# A minibinder for archaeal transcription factor E

The target is the HTH TFE/IIEalpha-type domain of transcription factor E from *Methanococcus maripaludis*.

Target sequence: ENPLIQQVLFEIMDEDVVGFDVLSVLINTNEVTDDEISRQLDVKLNNIRRILYKLYEARLVDYNREKDEETNWYTYTWKPSLEKVP

Starting binder sequence: SIEEELEELADEIAEAMKDENLSAKDRRQLNGIYGLVLYLLKFVRTRDPKKSKERIREIIEELREMLREIQNQ

Predicted starting complex, target first:
């Protein structure tokens, strides 16, 4: 039993119904930026980021950080992940 | 199997969502659970779930509990 998952699902479902669409984009795309998810779903980027962090806290998604050599900016790509918390 | 359990759960949720008397809250919850079930289902179909098996079963049990609570109101 893991009450943490239920609590996070409540927060996602009550505050932002697009959380399910985010999961769908991730599992169908494998690796995708928050900006791309924002464009696909037509949802403001800050809302997408908030959902992604909640999903990350629930251990449903993970991210990689890569530095763009041209701009020196970091790019975050998100992906499905169901690994146990250490 | 985990895949069969997820398929059965998805079918149960889809059927429950046909109820015209669902409150907006219950419909949102069912939609959310359904979305997570589909995510898990595609995960197990396209990836090796060996390292995630225990985690997935924990999630399935939580989702079944939530579904029962919605249906027993």
């Amino acid at each position: 039993e893991n009450p943490l998952i239920q609590q996070v699902l409540f927060e996602i479902m009550d505050e932002d119904v697009v959380g399910f669409d985010v999961l769908s984009v991730l599992i169908n795309t494998n690796e995708v930026t928050d900006d791309e998810i924002s464009r696909q779903l037509d949802v403001k980027l800050n809302n997408i980021r908030r959902i992604l962090y909640k999903l990350y806290e629930a251990r449903l998604v993970d991210y990689n950080r890569e530095k763009d050599e041209e701009t020196n900016w970091y790019t975050y790509t998100w992906k499905p992940s169901l690994e146990k918390v250490p | 199997s985990i895949e069969e359990e997820l398929e059965e759960l998805a079918d149960e949720i889809a059927e429950a969502m046909k109820d015209e008397n669902l409150s907006a809250k219950d419909r949102r919850q069912l939609n959310g659970i359904y979305g997570l079930v589909l995510y898990l289902l595609k995960f197990v179909r396209t990836r090796d779930p060996k390292k995630s098996k225990e985690r997935i079963r924990e999630i399935i049990e939580e989702l079944r509990e939530m579904l029962r609570e919605i249906q027993n109101q």

All structures and effects on binding described here are computed, and none has been measured.

## The second and third helices of the binder

The variant E54A+E62T is predicted to be harmful relative to the starting design, which is the first parent sequence. Both mutations lie in the binder's third helix. Alanine gives up the salt bridge between E54 and target K84, while T62 only grazes target N2 and Q6, where glutamate rests against N2 and I5. Either loss could contribute, and neither mutation is kept.

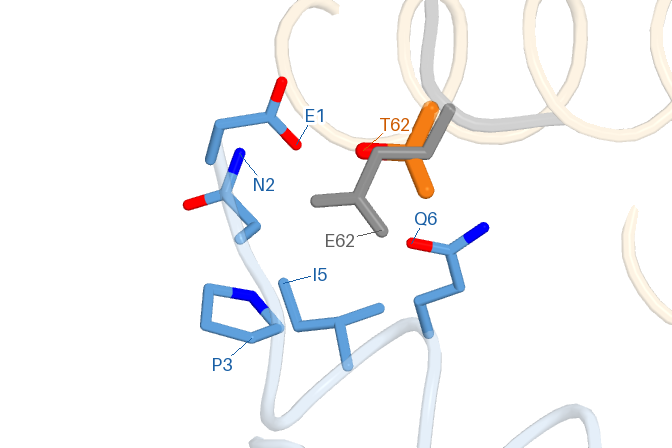
E62T near target N2, I5 and Q6, with the old side chain in gray, the new one in orange and target residues in blue. Dashes in these pictures mark polar contacts in a single prediction; the text follows the consensus of the predictions, so the two can differ.

Q29I+G35A+R55H is predicted to be harmless but brings no gain, so the parent sequence stays. In the second helix, I29 and A35 make nonpolar contact with target F10 and F20, respectively. In the third, H55 lies against target R59 but loses arginine's packing with target L82 and its hydrogen bond to the backbone of A58. The gains and losses may cancel.

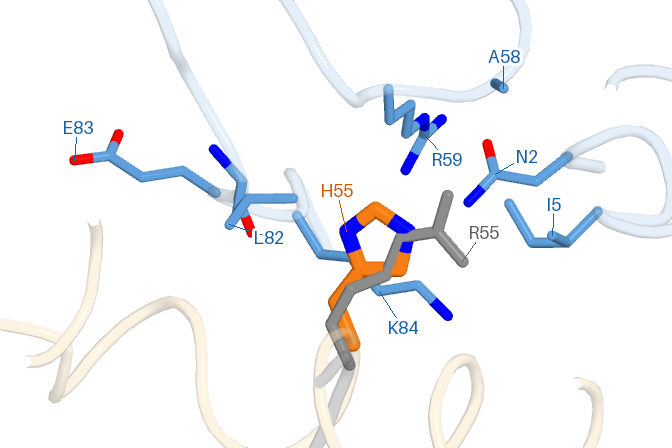
R55H beside target A58, R59 and L82.

For Q29N+L36V+S52F, the predicted effect is very harmful. In the parent sequence, binder L36 lies against target L9 and L60, and S52, in the third helix, hydrogen-bonds to the backbone of target L82. Shortening the leucine or crowding the serine's site could disrupt the fit, but the variant cannot be placed reliably on the target, so its contacts offer no explanation.

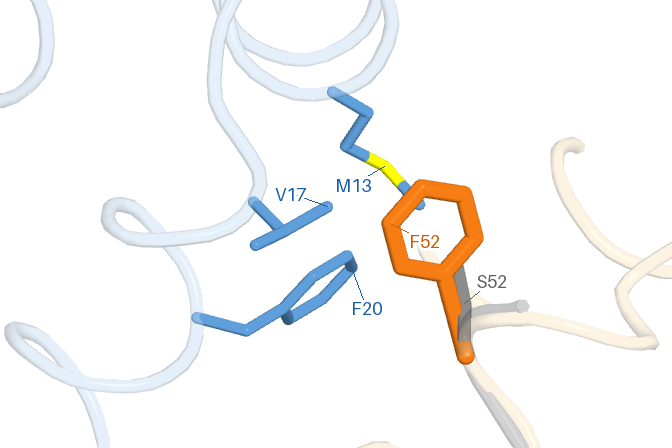
S52F with target M13, V17 and F20, the old binder superimposed on the new pose.

Q29I+I33M+L40V, all in the second helix, is predicted to be helpful. I29 settles against target M13, which glutamine only brushes, and M33 reaches target L9 from a position that had no stable contact. The smaller V40 still meets target L82. Fuller coverage of the target's nonpolar surface is a plausible cause, and this variant becomes the parent sequence.

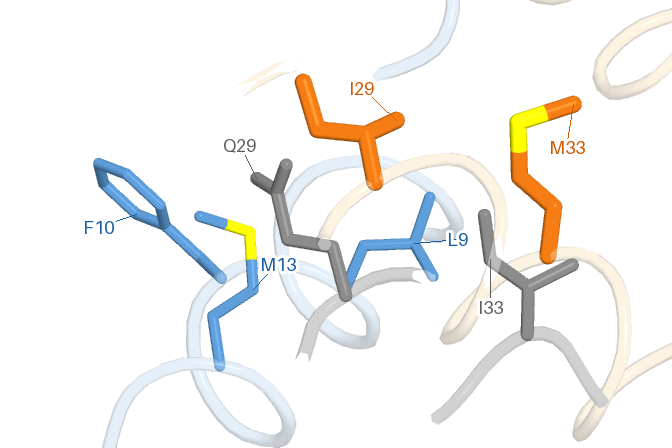
Q29I+I33M facing target L9, F10 and M13.

E62T+E65Q is predicted to be harmful, though with some doubt, and is set aside. In the third helix, position 62 trades target I5 for Q6, L9 and F10, and Q65 gains contact with the same phenylalanine. These additions do not explain a decline, although the loss of a hydrogen bond between binder R47 and the backbone of target I27 might.

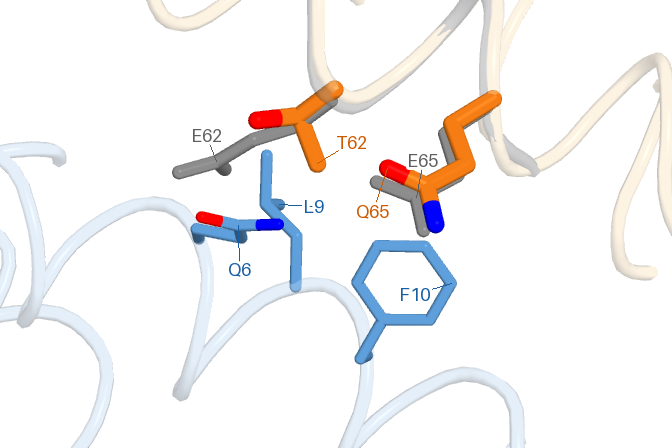
E62T+E65Q near target Q6, L9 and F10, with the old binder overlaid on the new pose.

The second-helix pair K25R+G35A is predicted to be helpful. R25 only skims target F10, while alanine's methyl group meets target F20, which glycine scarcely reaches. Alanine also favors a helix more than glycine does. Both effects may contribute, although G35A brought no net gain in its earlier combination. The two mutations join the parent sequence.

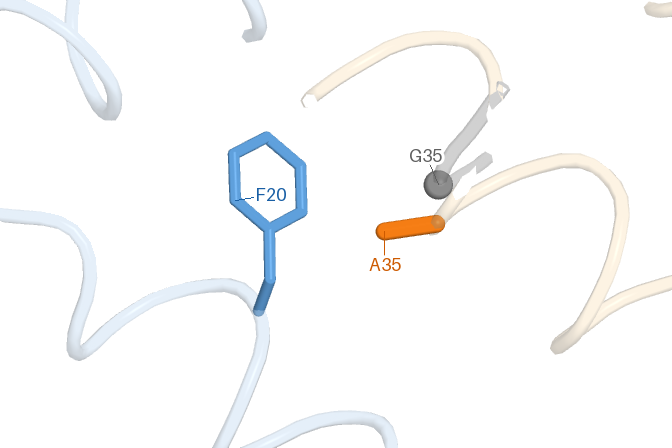
G35A next to target F20.

## The binder's loop and the helices that flank it

R28M+R47E+S52Y is predicted to be strongly harmful. M28, in the second helix, touches target M13 but loses arginine's hydrogen bond to its backbone, and E47 in the loop has no lasting partner. Y52 exchanges serine's hydrogen bond to the backbone of target L82 for one to E83. Binder V40 and F43 lose contact with target L82 and I27, respectively, suggesting that the bulky ring may disturb nearby packing.

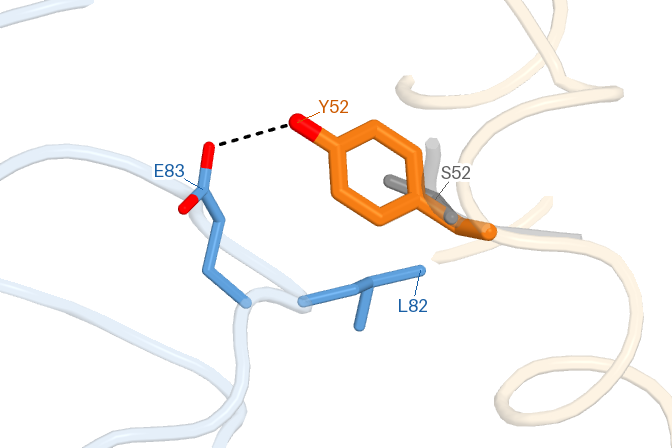
S52Y alongside target L82 and E83.

With P49V+E62T, the prediction is a harmless change without benefit, and it is not adopted. Loop position 49 makes no consistent contact as either proline or valine. T62 loses glutamate's hydrogen bond to the backbone of target I5, yet stays against that residue and also meets target N2. This hydrogen bond therefore appears dispensable.

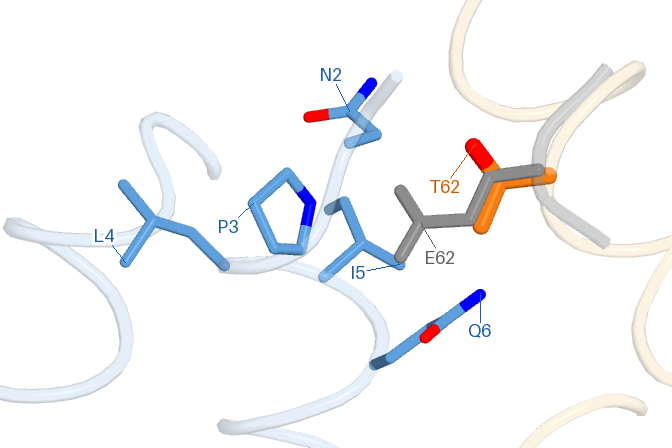
E62T among target N2, P3, I5 and Q6.

E12D+R47G+R55Y is predicted to be slightly harmful. Neither D12 in the first helix nor G47 in the loop engages the target steadily. Y55 preserves arginine's hydrogen bond to the backbone of target A58 and extends its packing to target K84. The small cost may arise elsewhere, since binder F43 parts from target I27 and binder E62 loses its hydrogen bond to target I5.

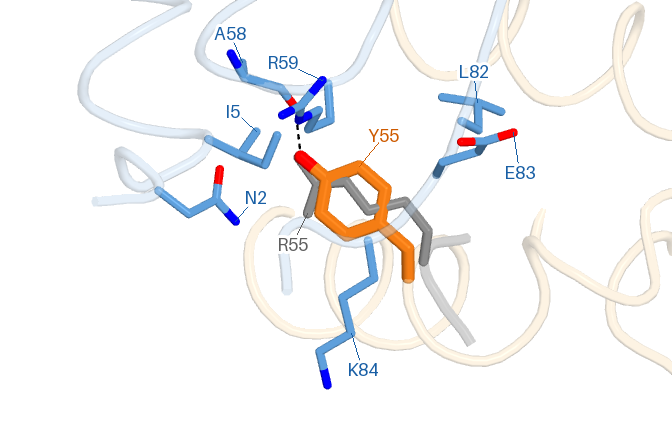
R55Y with target A58, R59, L82, E83 and K84.

The prediction for R28A+F43L is very harmful. Both mutations shrink second-helix side chains that engage the target in the parent sequence: R28 bonds to the backbone of target M13, and F43 sits among target I27, P80 and L82. No dependable binding arrangement emerges for the variant. One or both residues may be anchors, but the pair cannot show which.

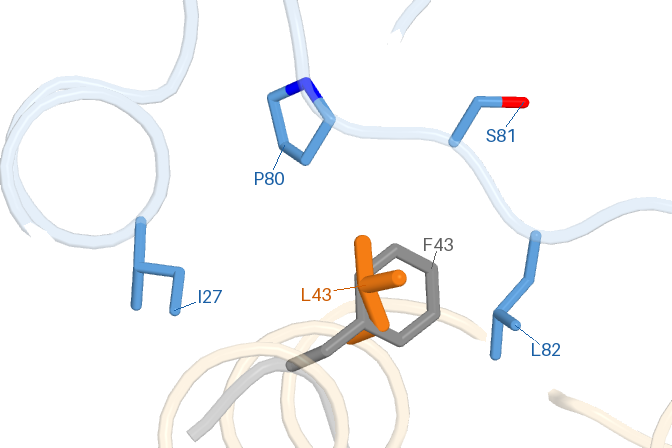
F43L near target I27, P80 and L82.

Y39L+R55W is predicted to be severely harmful. In the second helix, L39 still contacts target I27 and P80, but tyrosine's hydrogen bond to the backbone of target L60 is gone. W55 leaves the region around target A58 and R59 for the target's N terminus, near E1, N2, P3 and Q6. The binder sits differently altogether, which suggests that one or both original residues help to position it.

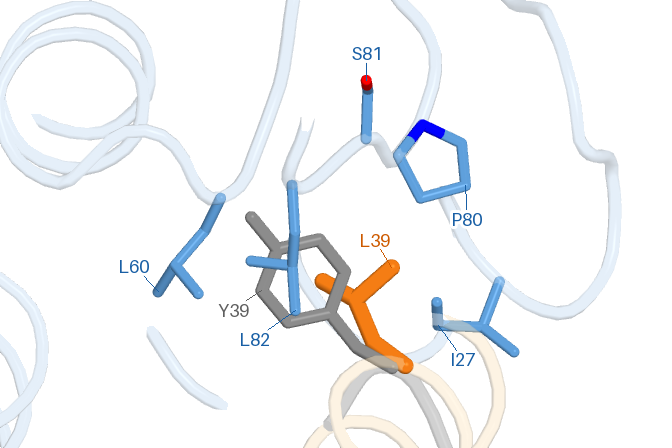
Y39L with target I27, L60, P80 and L82, the old binder superimposed on the new pose.

R47H+R55H+E62T is predicted to be helpful and becomes the parent sequence. The binder shifts on the target. H47 makes no stable contact, H55 hydrogen-bonds to the backbone of target R59, and T62 lies against target Q6, L9 and F10. Binder R28 gains a salt bridge to target D21, while binder A35 leaves target F20.

A mostly neutral histidine plausibly relieves repulsion between binder R55 and target R59. However, R55H and E62T have each appeared in variants that brought no gain, so the benefit seems to depend on the combination or the surrounding sequence.

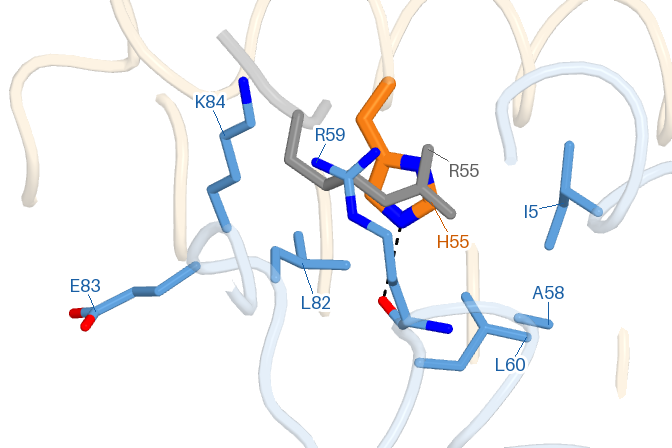
R55H beside target A58, R59, L60 and L82.

## The nonpolar surfaces around target F10 and L82

A35I+E58Y+M66Q is predicted to be very harmful. In the third helix, Y58 gains contact with target I5 and P86, but Q66 abandons methionine's packing against target L9, F10, M13 and F20 for a hydrogen bond to Q6. Position 35 moves from target S24 and I27 to F20 as the binder shifts, and R28 swaps target D21 for D14. Lost nonpolar contact at 66 and added bulk at 35 are both plausible causes.

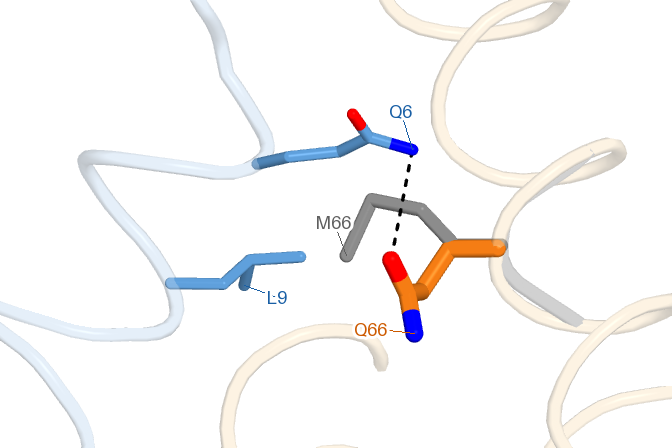
M66Q near target Q6 and L9, with the old binder overlaid on the new pose.

In the second helix, R25L+I29R+Y39W is predicted to be strongly harmful. L25 loses the hydrogen bond to the backbone of target M13. R29 supplies one instead, but gives up isoleucine's contact with target V17 and F20. W39 occupies much the same site as tyrosine without bonding to the backbone of target P80. As with Y39L, packing alone may be insufficient at 39, although neither variant isolates that position.

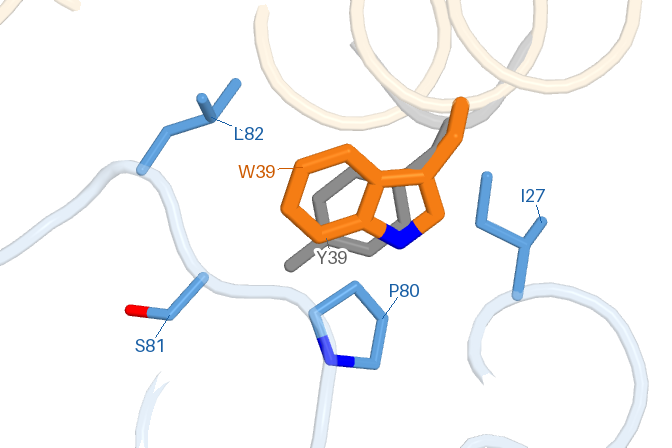
Y39W among target I27, P80, S81 and L82.

V37A+M66I+E69I is predicted to be harmless, with no clear gain, and is not kept. Position 37 in the second helix has no steady partner before or after. I66 retains target F10 and M13 while losing L9 and F20, and I69, further along the third helix, adds contact with F10. A branched nonpolar residue thus seems an acceptable substitute for methionine at 66.

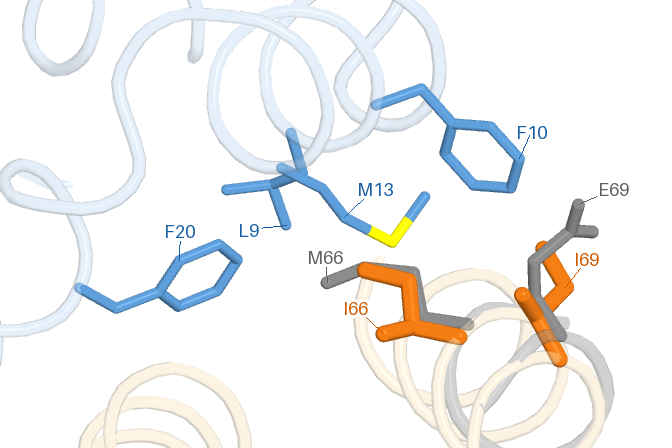
M66I+E69I facing target L9, F10, M13 and F20.

The predicted effect of K51G+E69I is neutral, leaving the parent sequence unchanged. G51, early in the third helix, only grazes target K84. I69 again meets target F10, but binder E65 loses its hydrogen bond to target Q6, and M66 loses target L9. These losses may offset the added contact.

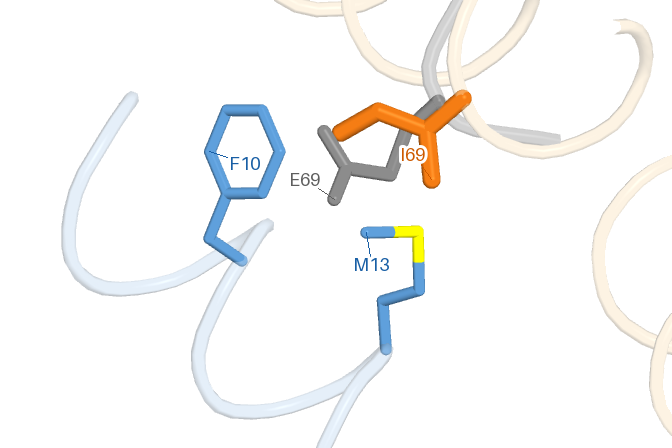
E69I next to target F10 and M13.

M66N+E69M is predicted to be harmful. N66 keeps target F10 and M13 but no longer reaches L9 or F20, and M69 joins it against F10 and M13. Isoleucine at 66 had the same partners as asparagine in a harmless variant, so the polarity of the amide may matter more than its reach. Binder N31 also loses a hydrogen bond to target S24.

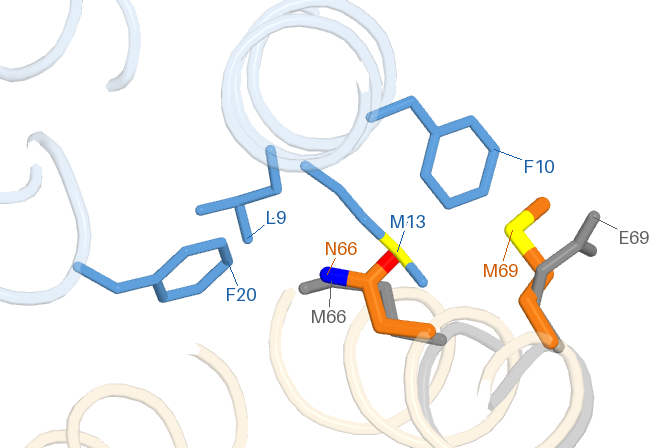
M66N+E69M with target L9, F10, M13 and F20.

S52E+M66I is predicted to be slightly helpful, and both mutations are kept. E52 rests against target L82 in place of serine's hydrogen bond to that backbone. I66 covers target L9, F10 and M13, while binder M33 takes up the contact with target F20 that position 66 gives up. The nonpolar patch stays covered, but the contacts do not clearly explain the small gain.

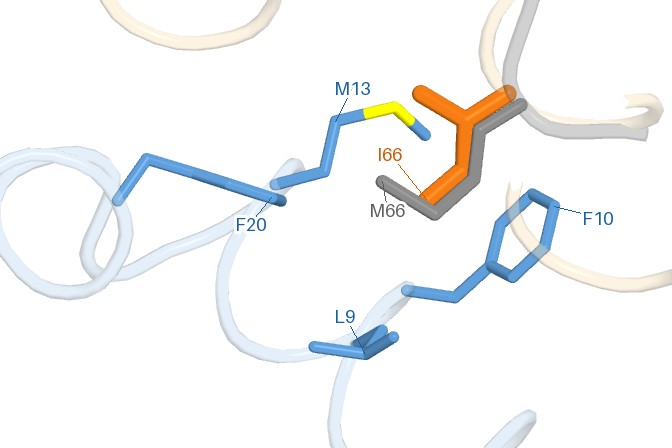
M66I beside target L9, F10, M13 and F20.

## The interface as a whole

This last variant is the best design overall and is predicted to be far better than the start. It carries K25R+Q29I+I33M+G35A+L40V+R47H+S52E+R55H+E62T+M66I.

Final binder sequence: SIEEELEELADEIAEAMKDENLSARDRRILNGMYALVLYVLKFVRTHDPKKEKEHIREIIETLREILREIQNQ

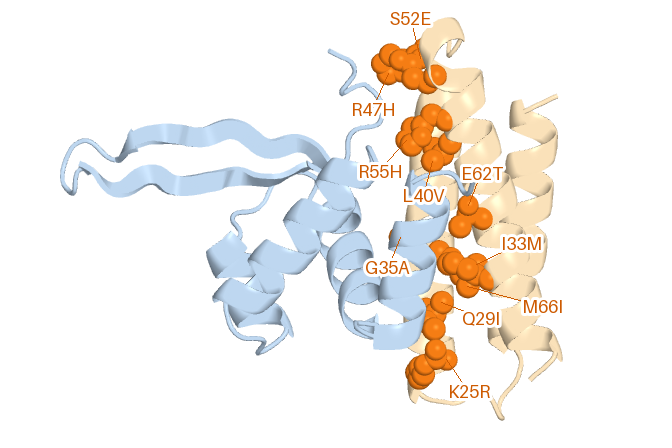
The final complex, with the target in pale blue, the binder in pale orange and the side chains that differ from the start as orange spheres.

The predictions favor a binder that covers the target's nonpolar surface with its second and third helices. Because every variant combines mutations, the preferences at individual positions remain inferences.

Around target I27, L60, P80 and L82, the favored binder residues are nonpolar L36 and V40, aromatic F43, a small alanine at 35, and Y39, which both packs and hydrogen-bonds to the target backbone. Around target L9, F10, M13, V17 and F20, they are nonpolar I29 and M33, with isoleucine or methionine at 66 and, in this setting, threonine at 62.

Polar contacts complete the modelled fit. Binder R25 bonds to the backbone of target M13, R28 pairs with target D21, and N31 and E65 bond to target S24 and Q6, respectively. Histidine at 55 meets target R59 without bringing a full positive charge against it, and serine or glutamate suits position 52.

The predictions argue against aromatic bulk at 52, polar or charged residues at 29, amides at 66, enlarging A35, replacing R28 or Y39, and shrinking L36 or F43. Extra nonpolar contact from position 69 shows no predicted benefit in the combinations tried.